# Substitutions in an antibody Fv modelled against an HPt domain-containing protein

Target, an HPt domain-containing protein from Paremcibacter congregatus: MSKNQHTLQQREMILRAQNFLDAESVGYGEKLAALIEQLRAALDSQDLAQAIRTTDLIQGQAGTFGWSLATEVAGWLKRLLNKQKEEGIKIQVNDLFLESFDRILTEKIKTECEAAVTLLLHIEATLKHIKEQ

Starting antibody Fv: VH: EVQLVESGGGLVQPGGSLRLSCAASGFTIRYIYIHWVRQAPGKGLEWVARIYTSSGLIRYADSVKGRFTISADTSKNTAYLQMNSLRAEDTAVYYCARRGYSSRFTGGAFDYWGQGTLVTVSS VL: DIQMTQSPSSLSASVGDRVTITCRASQDDVKVIPINLAWYQQKPGKAPKLLIYWTSHLQSGVPSRFSGSGSGTDFTLTISSLQPEDFATYYCQQNDNGISTFGQGTKVEIK

Here is the predicted structure of the unmutated complex.
């Protein structure tokens, strides 16, 4: 009798954990949107340290929850923000990357597709103008 | 069908106040940047202020900081510029403009402008 | 604050001429590299009209004789064959994370 109750409690705990993980995966789009708004605020206030921390969070989380394009775009932004920090220069990347993240969210461009390739090519072409590092 | 219409311009004495409105139609001002740009007679374009409407991120040009206040009312689809302590050098045509956002990557470029409203500060 | 310096301040040209206008970004304390440079055309009594964004992207409805290019802090607007409707004042613009700056303008006049 007590063993059967322990088994039932264990199954209930496992089901609650699985339901929690499933719900977190479905809702990550809202969490990504909040991180992008935090990034927007940090960039607006010129808080480079906070912008790098927020970009790191996007890069580290988004792919795990099925948003691998956001991870890749965050990787580019992180490299450019670190370059600004290390070299003491200002590269005006904010509009490019904030518009890119906004498009990823609104068009739900999560992983590889034609829209994702188009976006990455746009970023690459735009960044070509930064020849004088 | 995208339109921005400025209103509220007029003649005012130095030290006076005036409130400009920028009514938008054909799009919502939610989650976008709205800018004010002015042009003194015979002079170039001078950026004045902007607001990101969803979170209220606001910036002003140094020449107007402390005297002008930008705001937005998304329920009325309208942005505002409250101008206090007006000076002769504030005499200009005032434009509102939106930063492109919809189906195109335009960066910080202003894809739609209103026709402008004239503010004259004169004794 | 960042400064956008246009050159020349004015020019005279004939229909059919190639016209080149330049714009340079500078700031005393830091090297600034714009990537979202825009160009506008303005005729007397009218609002400015967007021509070019992202340095070289042509806005919809703008004739292909207009082109933009740039590298580092230096940017160029070119009109390959000037038409009568192109006599106007041209402005460059950059955005610096909450502050937008225009060049002082270049007036293109008929010779």
């Amino acid at each position: 009798m007590s063993k059967n109750q322990h088994t039932l409690q264990q199954r209930e705990m496992i089901l609650r954990a699985q339901n929690f993980l499933d719900a977190e995966s479905v809702g990550y789009g809202e969490k990504l949107a909040a991180l992008i708004e935090q990034l927007r605020a940090a960039l607006d206030s010129q808080d480079l340290a906070q912008a790098i921390r927020t970009t790191d969070l996007i890069q580290g989380q988004a792919g795990t929850f099925g948003w691998s394009l956001a991870t890749e775009v965050a990787g580019w932004l992180k490299r450019l923000l670190n370059k600004q920090k290390e070299e003491g220069i200002k590269i005006q990347v904010n509009d490019l990357f904030l518009e890119s993240f906004d498009r990823i969210l609104t068009e739900k461009i999560k992983t590889e597709c034609e829209a994702a390739v188009t976006l990455l090519l746009h970023i690459e072409a735009t960044l070509k103008h930064i020849k004088e590092q | 069908e995208v339109q921005l219409v400025e209103s509220g311009g007029g003649l005012v004495q130095p030290g006076g106040s005036l409130r400009l409105s920028c009514a938008a139609s054909g799009f919502t001002i939610r989650y976008i940047y709205i800018h004010w740009v002015r042009q003194a007679p015979g002079k170039g374009l001078e950026w004045v202020a902007r607001i990101y409407t969803s979170s209220g991120l606001i910036r002003y040009a140094d020449s107007v900081k402390g005297r002008f206040t930008i705001s937005a009312d998304t329920s009325k689809n309208t942005a505002y510029l409250q101008m206090n302590s007006l000076r002769a050098e504030d005499t200009a045509v005032y434009y509102c403009a939106r930063r492109g956002y919809s189906s195109r990557f335009t960066g910080g470029a202003f894809d739609y402008w209103g026709q402008g409203t004239l503010v004259t500060v004169s004794s | 604050d960042i400064q956008m310096t246009q050159s020349p301040s004015s020019l005279s040209a004939s229909v059919g001429d190639r016209v080149t206008i330049t714009c340079r970004a500078s700031q005393d304390d830091v090297k600034v590299i714009p990537i979202n440079l825009a160009w506008y055309q303005q005729k007397p009594g009218k609002a400015p009209k967007l021509l070019i964004y992202w340095t070289s992207h042509l806005q919809s409805g703008v004739p292909s004789r207009f082109s933009g290019s740039g590298s580092g802090t230096d940017f160029t607007l070119t009109i390959s064959s000037l038409q009568p409707e192109d006599f106007a004042t041209y402005y460059c613009q950059q955005n610096d994370n909450g502050i937008s700056t225009f060049g002082q303008g270049t007036k293109v006049e008929i010779k």

The site combines several target helices with a loop spanning G88 to V93. Light CDR-L1 runs along this loop, pairing its backbone with target K90 and Q92. Heavy CDR-H3 meets the acidic target residues D95 and E99, while heavy CDR-H2 rests against target R40 and forms salt bridges to target D44.

Antibody residues are labelled heavy or light and numbered sequentially along each chain. All structures are computer models, and the effects on binding are calculated from them rather than measured. Each variant is built on and compared with the current lead, initially the starting Fv.

## 1. Heavy R104G and light H57F

Together, heavy R104G and light H57F are predicted to improve binding, and this variant becomes the current lead. Light H57 in CDR-L2 has no lasting contact, whereas phenylalanine lies against target T126 and H129. Heavy position 104 in CDR-H3 has no steady partner before or after. The added aromatic packing is a plausible cause, although contacts also shift elsewhere and neither substitution is tested alone.

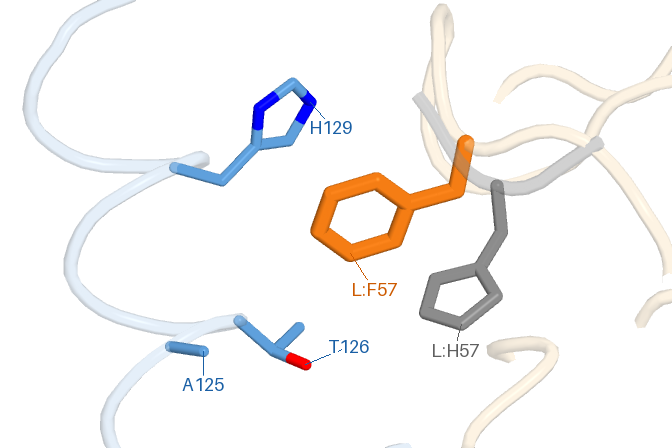
Light H57F beside target A125, T126 and H129, with the old side chain in gray, the new one in orange and target residues in blue. Throughout, dashed lines are the polar contacts of just the one model drawn; a bond that most other predictions lack is treated as absent in the text.

## 2. Heavy S55N and heavy S102N

Heavy S55N with heavy S102N leaves predicted binding about the same, so the current lead stands. In CDR-H2, heavy N55 hydrogen-bonds to target E37, which the serine only packs against. Heavy position 102 in CDR-H3 remains at the fringe, grazing target R103 and now E107. Heavy Y52 loses its packing against target D102, so the small changes may cancel.

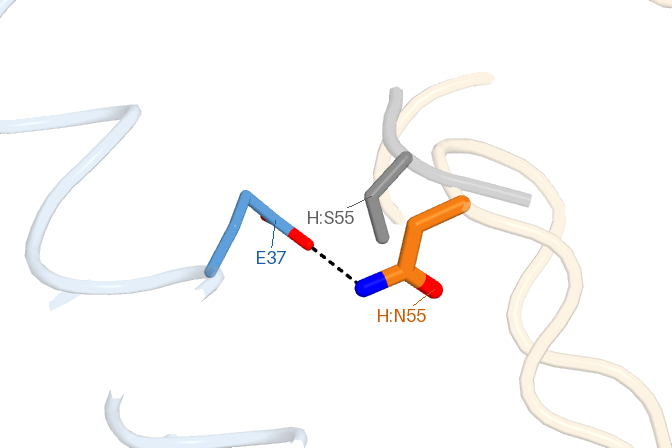
Heavy S55N beside target E37.

## 3. Heavy Y52L

The heavy Y52L variant is expected to be a much weaker binder and is dropped. In the current lead, this CDR-H2 tyrosine both packs against and hydrogen-bonds to target R40 and D102. The variant cannot be placed reliably on the target, so its contacts are unknown. Leucine lacks the flat ring and the hydroxyl, which probably makes it a poor match for these charged side chains.

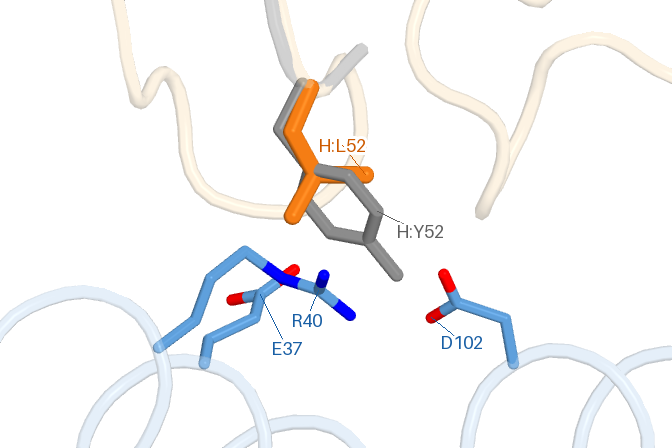
Heavy Y52L with target E37, R40 and D102, the variant superimposed on the earlier design's pose.

## 4. Heavy G108A

Heavy G108A is predicted to impair binding severely, and the glycine stays. The backbone of this CDR-H3 residue hydrogen-bonds to target E99, but with alanine the modelling yields no dependable complex. There may be no room for even a methyl group, or the loop may need a backbone conformation that glycine adopts most easily.

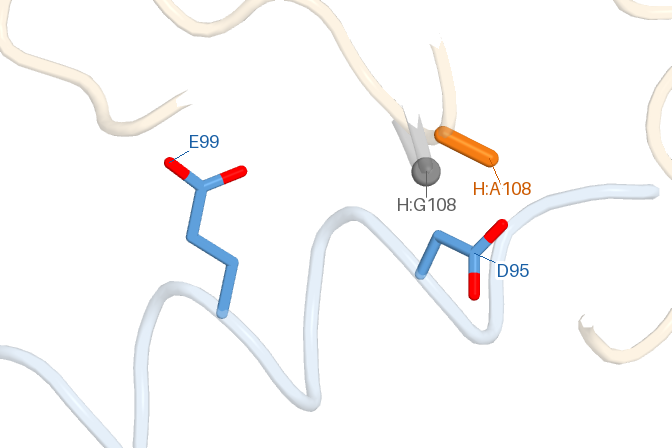
Heavy G108A near target D95 and E99.

## 5. Light P34L

With light P34L, the Fv is expected to be a stronger binder and becomes the current lead. The CDR-L1 proline packs against target I130. Leucine keeps that contact, reaches target I91 and forms a backbone-to-backbone hydrogen bond with target Q92. Unlike proline, it has a backbone NH and a flexible hydrophobic side chain, which likely suit pairing with the target loop. This appears to outweigh the loss of heavy CDR-H2 contacts with target E37 and D102.

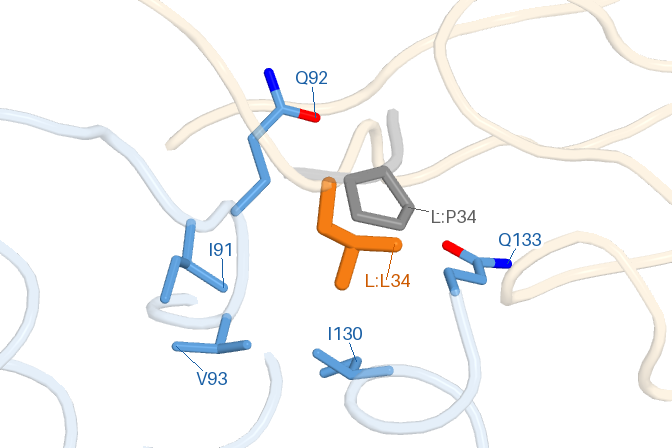
Light P34L among target I91, Q92, V93, I130 and Q133.

## 6. Heavy S54R

Heavy S54R is predicted to impair binding and is not kept. The CDR-H2 serine only brushes target E37, and arginine packs against it without forming a salt bridge, despite the opposite charges. Elsewhere, heavy R99 gains a salt bridge to target E99, while light N97 loses a hydrogen bond to target N94. These mixed changes do not clearly explain the result.

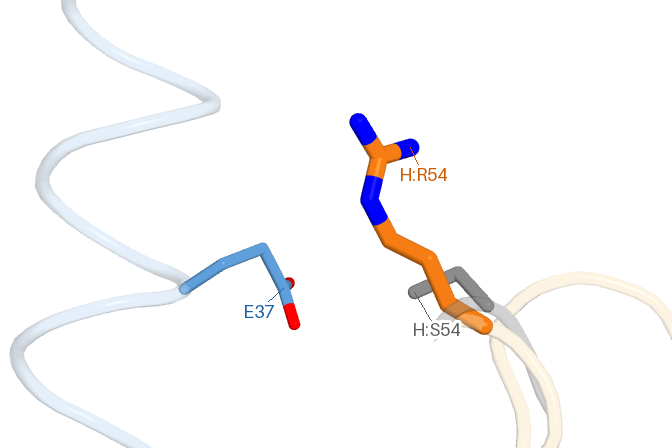
Heavy S54R beside target E37.

## 7. Heavy R99K

The substitution heavy R99K is predicted to improve binding and joins the current lead. The CDR-H3 arginine forms salt bridges with target D95 and D102, but also lies near the positive charge of target R40. Lysine keeps the bridge to target D95 and loses the other two interactions. Relief of repulsion may be worth more than the lost bridge. New light-chain contacts could also contribute, including backbone hydrogen bonds from light L34 to target Q133 and from light N95 to target Q92.

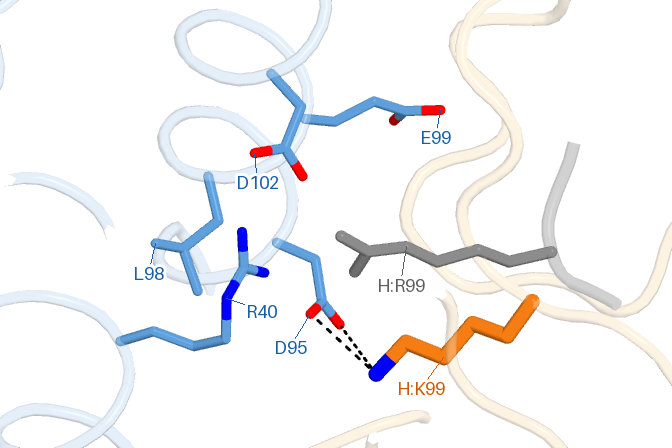
Heavy R99K with target R40, D95, L98, E99 and D102.

## 8. Light F57L and light N95S

The variant carrying light F57L and light N95S is expected to be a weaker binder and is set aside. Light F57 covers target H122, A125 and T126, whereas leucine finds no stable contact. In CDR-L3, light S95 preserves the asparagine's backbone hydrogen bond to target Q92. Loss of the ring is therefore the likelier cause, though the pair does not isolate it, and heavy Y52 also loses contacts with target E37 and R40.

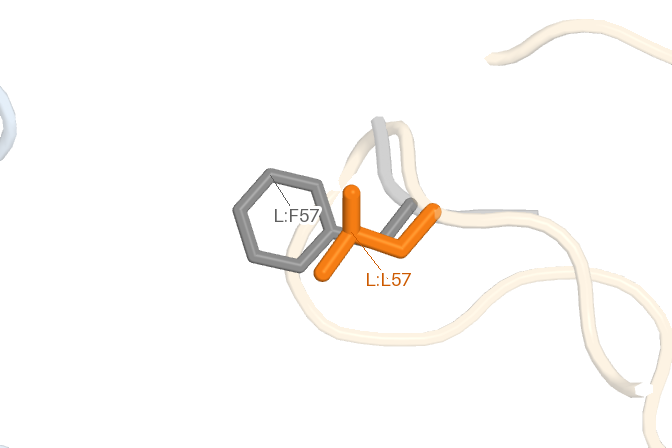
Light F57L, with the old binder superimposed on the new pose and no target residue close enough to draw.

## 9. Heavy K99N and heavy S102Y

Predicted binding is essentially unchanged by heavy K99N and heavy S102Y, and neither is adopted. Heavy N99 gives up the salt bridge to target D95 and only skims target E99. Heavy Y102 loses the serine's backbone hydrogen bond to target R103. New packing, including heavy Y101 against target R103 and heavy F105 against target S100, may compensate. The salt bridge thus seems dispensable in this combination.

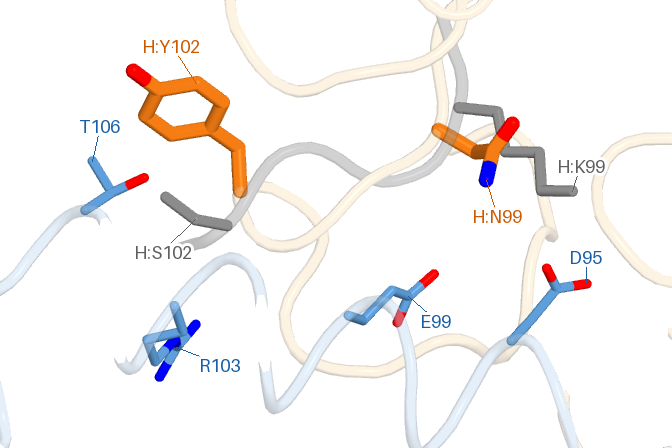
Heavy K99N and heavy S102Y with target D95, E99, R103 and T106.

## 10. Light L34T and light N36H

Combining light L34T and light N36H is predicted to impair binding greatly, so both are rejected. Light T34 hydrogen-bonds to target Q92, replacing leucine's packing there and its backbone bond to target Q133. Light H36 contacts target Q92, V93 and D95, but lacks the asparagine's hydrogen bond to D95. Extra bulk may be a poor exchange for well-placed hydrogen bonds in CDR-L1, although either substitution could be responsible.

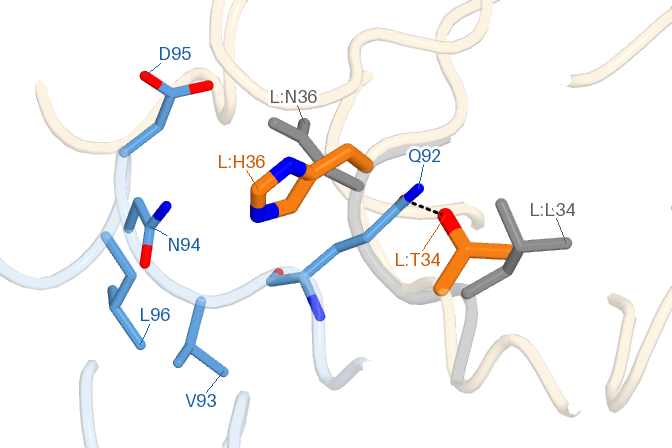
Light L34T and light N36H alongside target Q92, V93, N94, D95 and L96.

## 11. Heavy Y101L and light S56W

A weaker binder is expected from heavy Y101L with light S56W, and the current lead is retained. In CDR-H3, heavy Y101 makes only glancing contact with target E99, and leucine has no steady partner. In CDR-L2, light W56 packs against target H129 in place of the serine's hydrogen bond. That histidine may favor a small polar partner, but an effect of removing the tyrosine cannot be excluded.

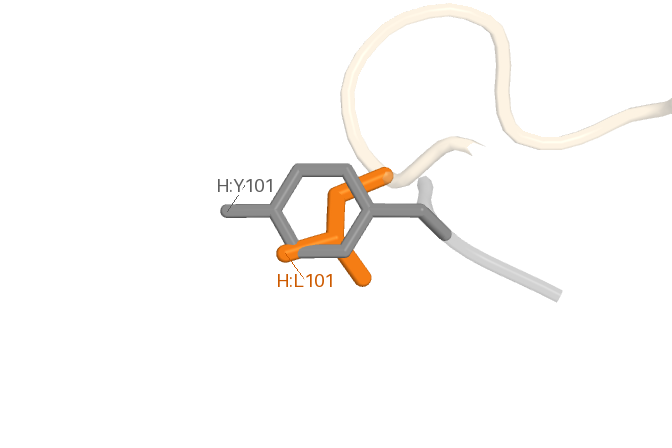
Heavy Y101L, with no target residue near enough to show.

## 12. Heavy L57H and heavy G104Q

Heavy L57H and heavy G104Q give a variant expected to be a far weaker binder, and it is discarded. Heavy L57 in CDR-H2 rests against target R40 and D44, contacts that histidine does not maintain. Heavy Q104 loses the glycine's marginal contact with target E99 and R103. Light V32 and I33 also lose packing along the target loop, suggesting a wider disturbance that cannot be assigned to either substitution alone.

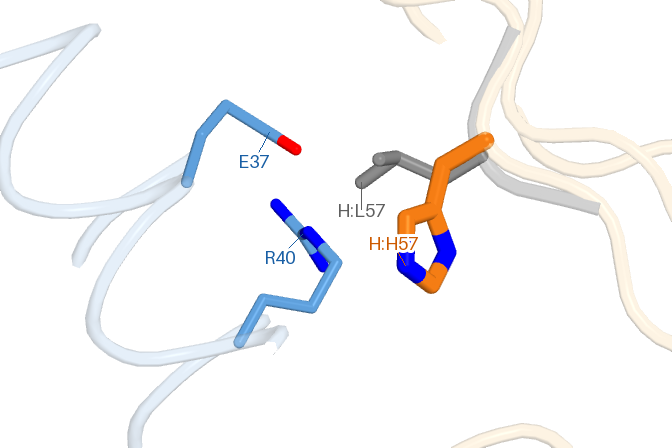
Heavy L57H with target E37 and R40, the old binder superimposed on the new pose.

## 13. Heavy G108K

Heavy G108K is predicted to impair binding sharply and is not carried forward. Glycine here lightly contacts target D95 and E99, and lysine merely grazes E99, making no salt bridge. Heavy T106 loses its backbone hydrogen bond to target E99, among other shifts. Since alanine also fares badly, the position probably needs glycine's small size or flexibility more than a complementary charge.

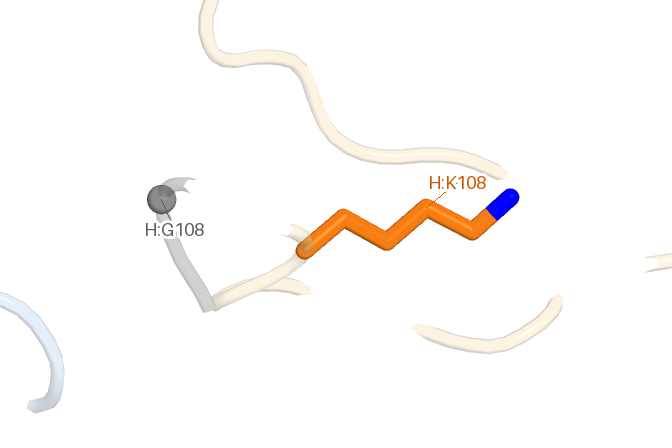
Heavy G108K, with the old binder overlaid on the new pose and no target residue within drawing range.

## 14. Heavy Y31G and heavy G107S

The pair heavy Y31G and heavy G107S is predicted to improve binding and enters the current lead. Heavy position 31 in CDR-H1 has no persistent contact in either form, and heavy S107 keeps the glycine's backbone hydrogen bond to target E99. The differences lie elsewhere in CDR-H3. Heavy Y101 now packs against target R103, and heavy T106 trades its backbone bond to target E99 for packing there and a bond to target H122. Heavy F105 leaves target R103 and L119. The loop may settle into a better fit, but each substitution's share is unresolved.

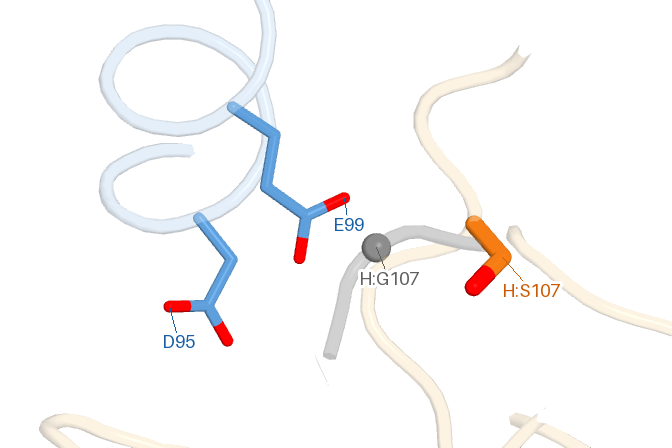
Heavy G107S near target D95 and E99.

## Final design and what the predictions favor

Variant 14 is the best design overall: VH: EVQLVESGGGLVQPGGSLRLSCAASGFTIRGIYIHWVRQAPGKGLEWVARIYTSSGLIRYADSVKGRFTISADTSKNTAYLQMNSLRAEDTAVYYCARKGYSSGFTSGAFDYWGQGTLVTVSS VL: DIQMTQSPSSLSASVGDRVTITCRASQDDVKVILINLAWYQQKPGKAPKLLIYWTSFLQSGVPSRFSGSGSGTDFTLTISSLQPEDFATYYCQQNDNGISTFGQGTKVEIK

It carries heavy Y31G, R99K, R104G and G107S with light P34L and H57F. It is expected to be a much stronger binder than the starting Fv, and its interface is modelled with confidence.

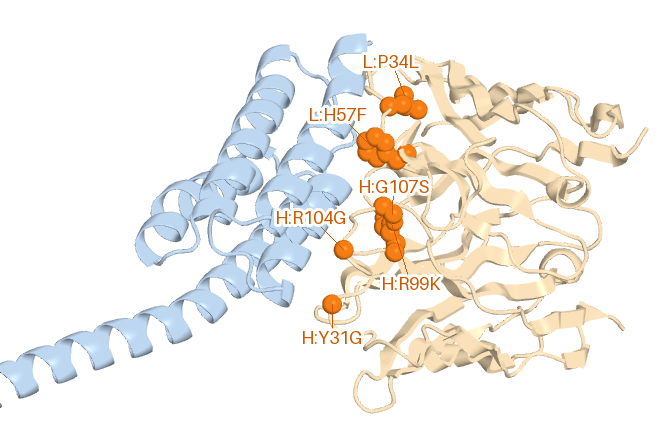
The final complex, with the target in pale blue, the Fv in pale orange and side chains that differ from the start as orange spheres.

Along target K90 to Q92, the predictions favor backbone pairing through light K31 and I33, supported by hydrophobic side chains at light positions 32 to 35. Leucine is preferred to proline at light 34, and light N36 supplies a hydrogen bond to target D95. On the helix bearing target H122 to H129, paired substitutions suggest phenylalanine at light 57 and a small hydrogen-bonding residue at light 56.

Around target R40 and D44, the favored arrangement has tyrosine at heavy 52 and probably leucine at heavy 57, with salt bridges from the unvaried heavy R50 and R59. Near target D95 and E99, it has lysine rather than arginine at heavy 99, backbone hydrogen bonds from CDR-H3, and glycine at heavy 108. The predictions argue against replacing the contacting aromatic rings with leucine, adding a side chain at heavy 108, or introducing positive charge, as at heavy 54, simply because an acidic target residue is nearby.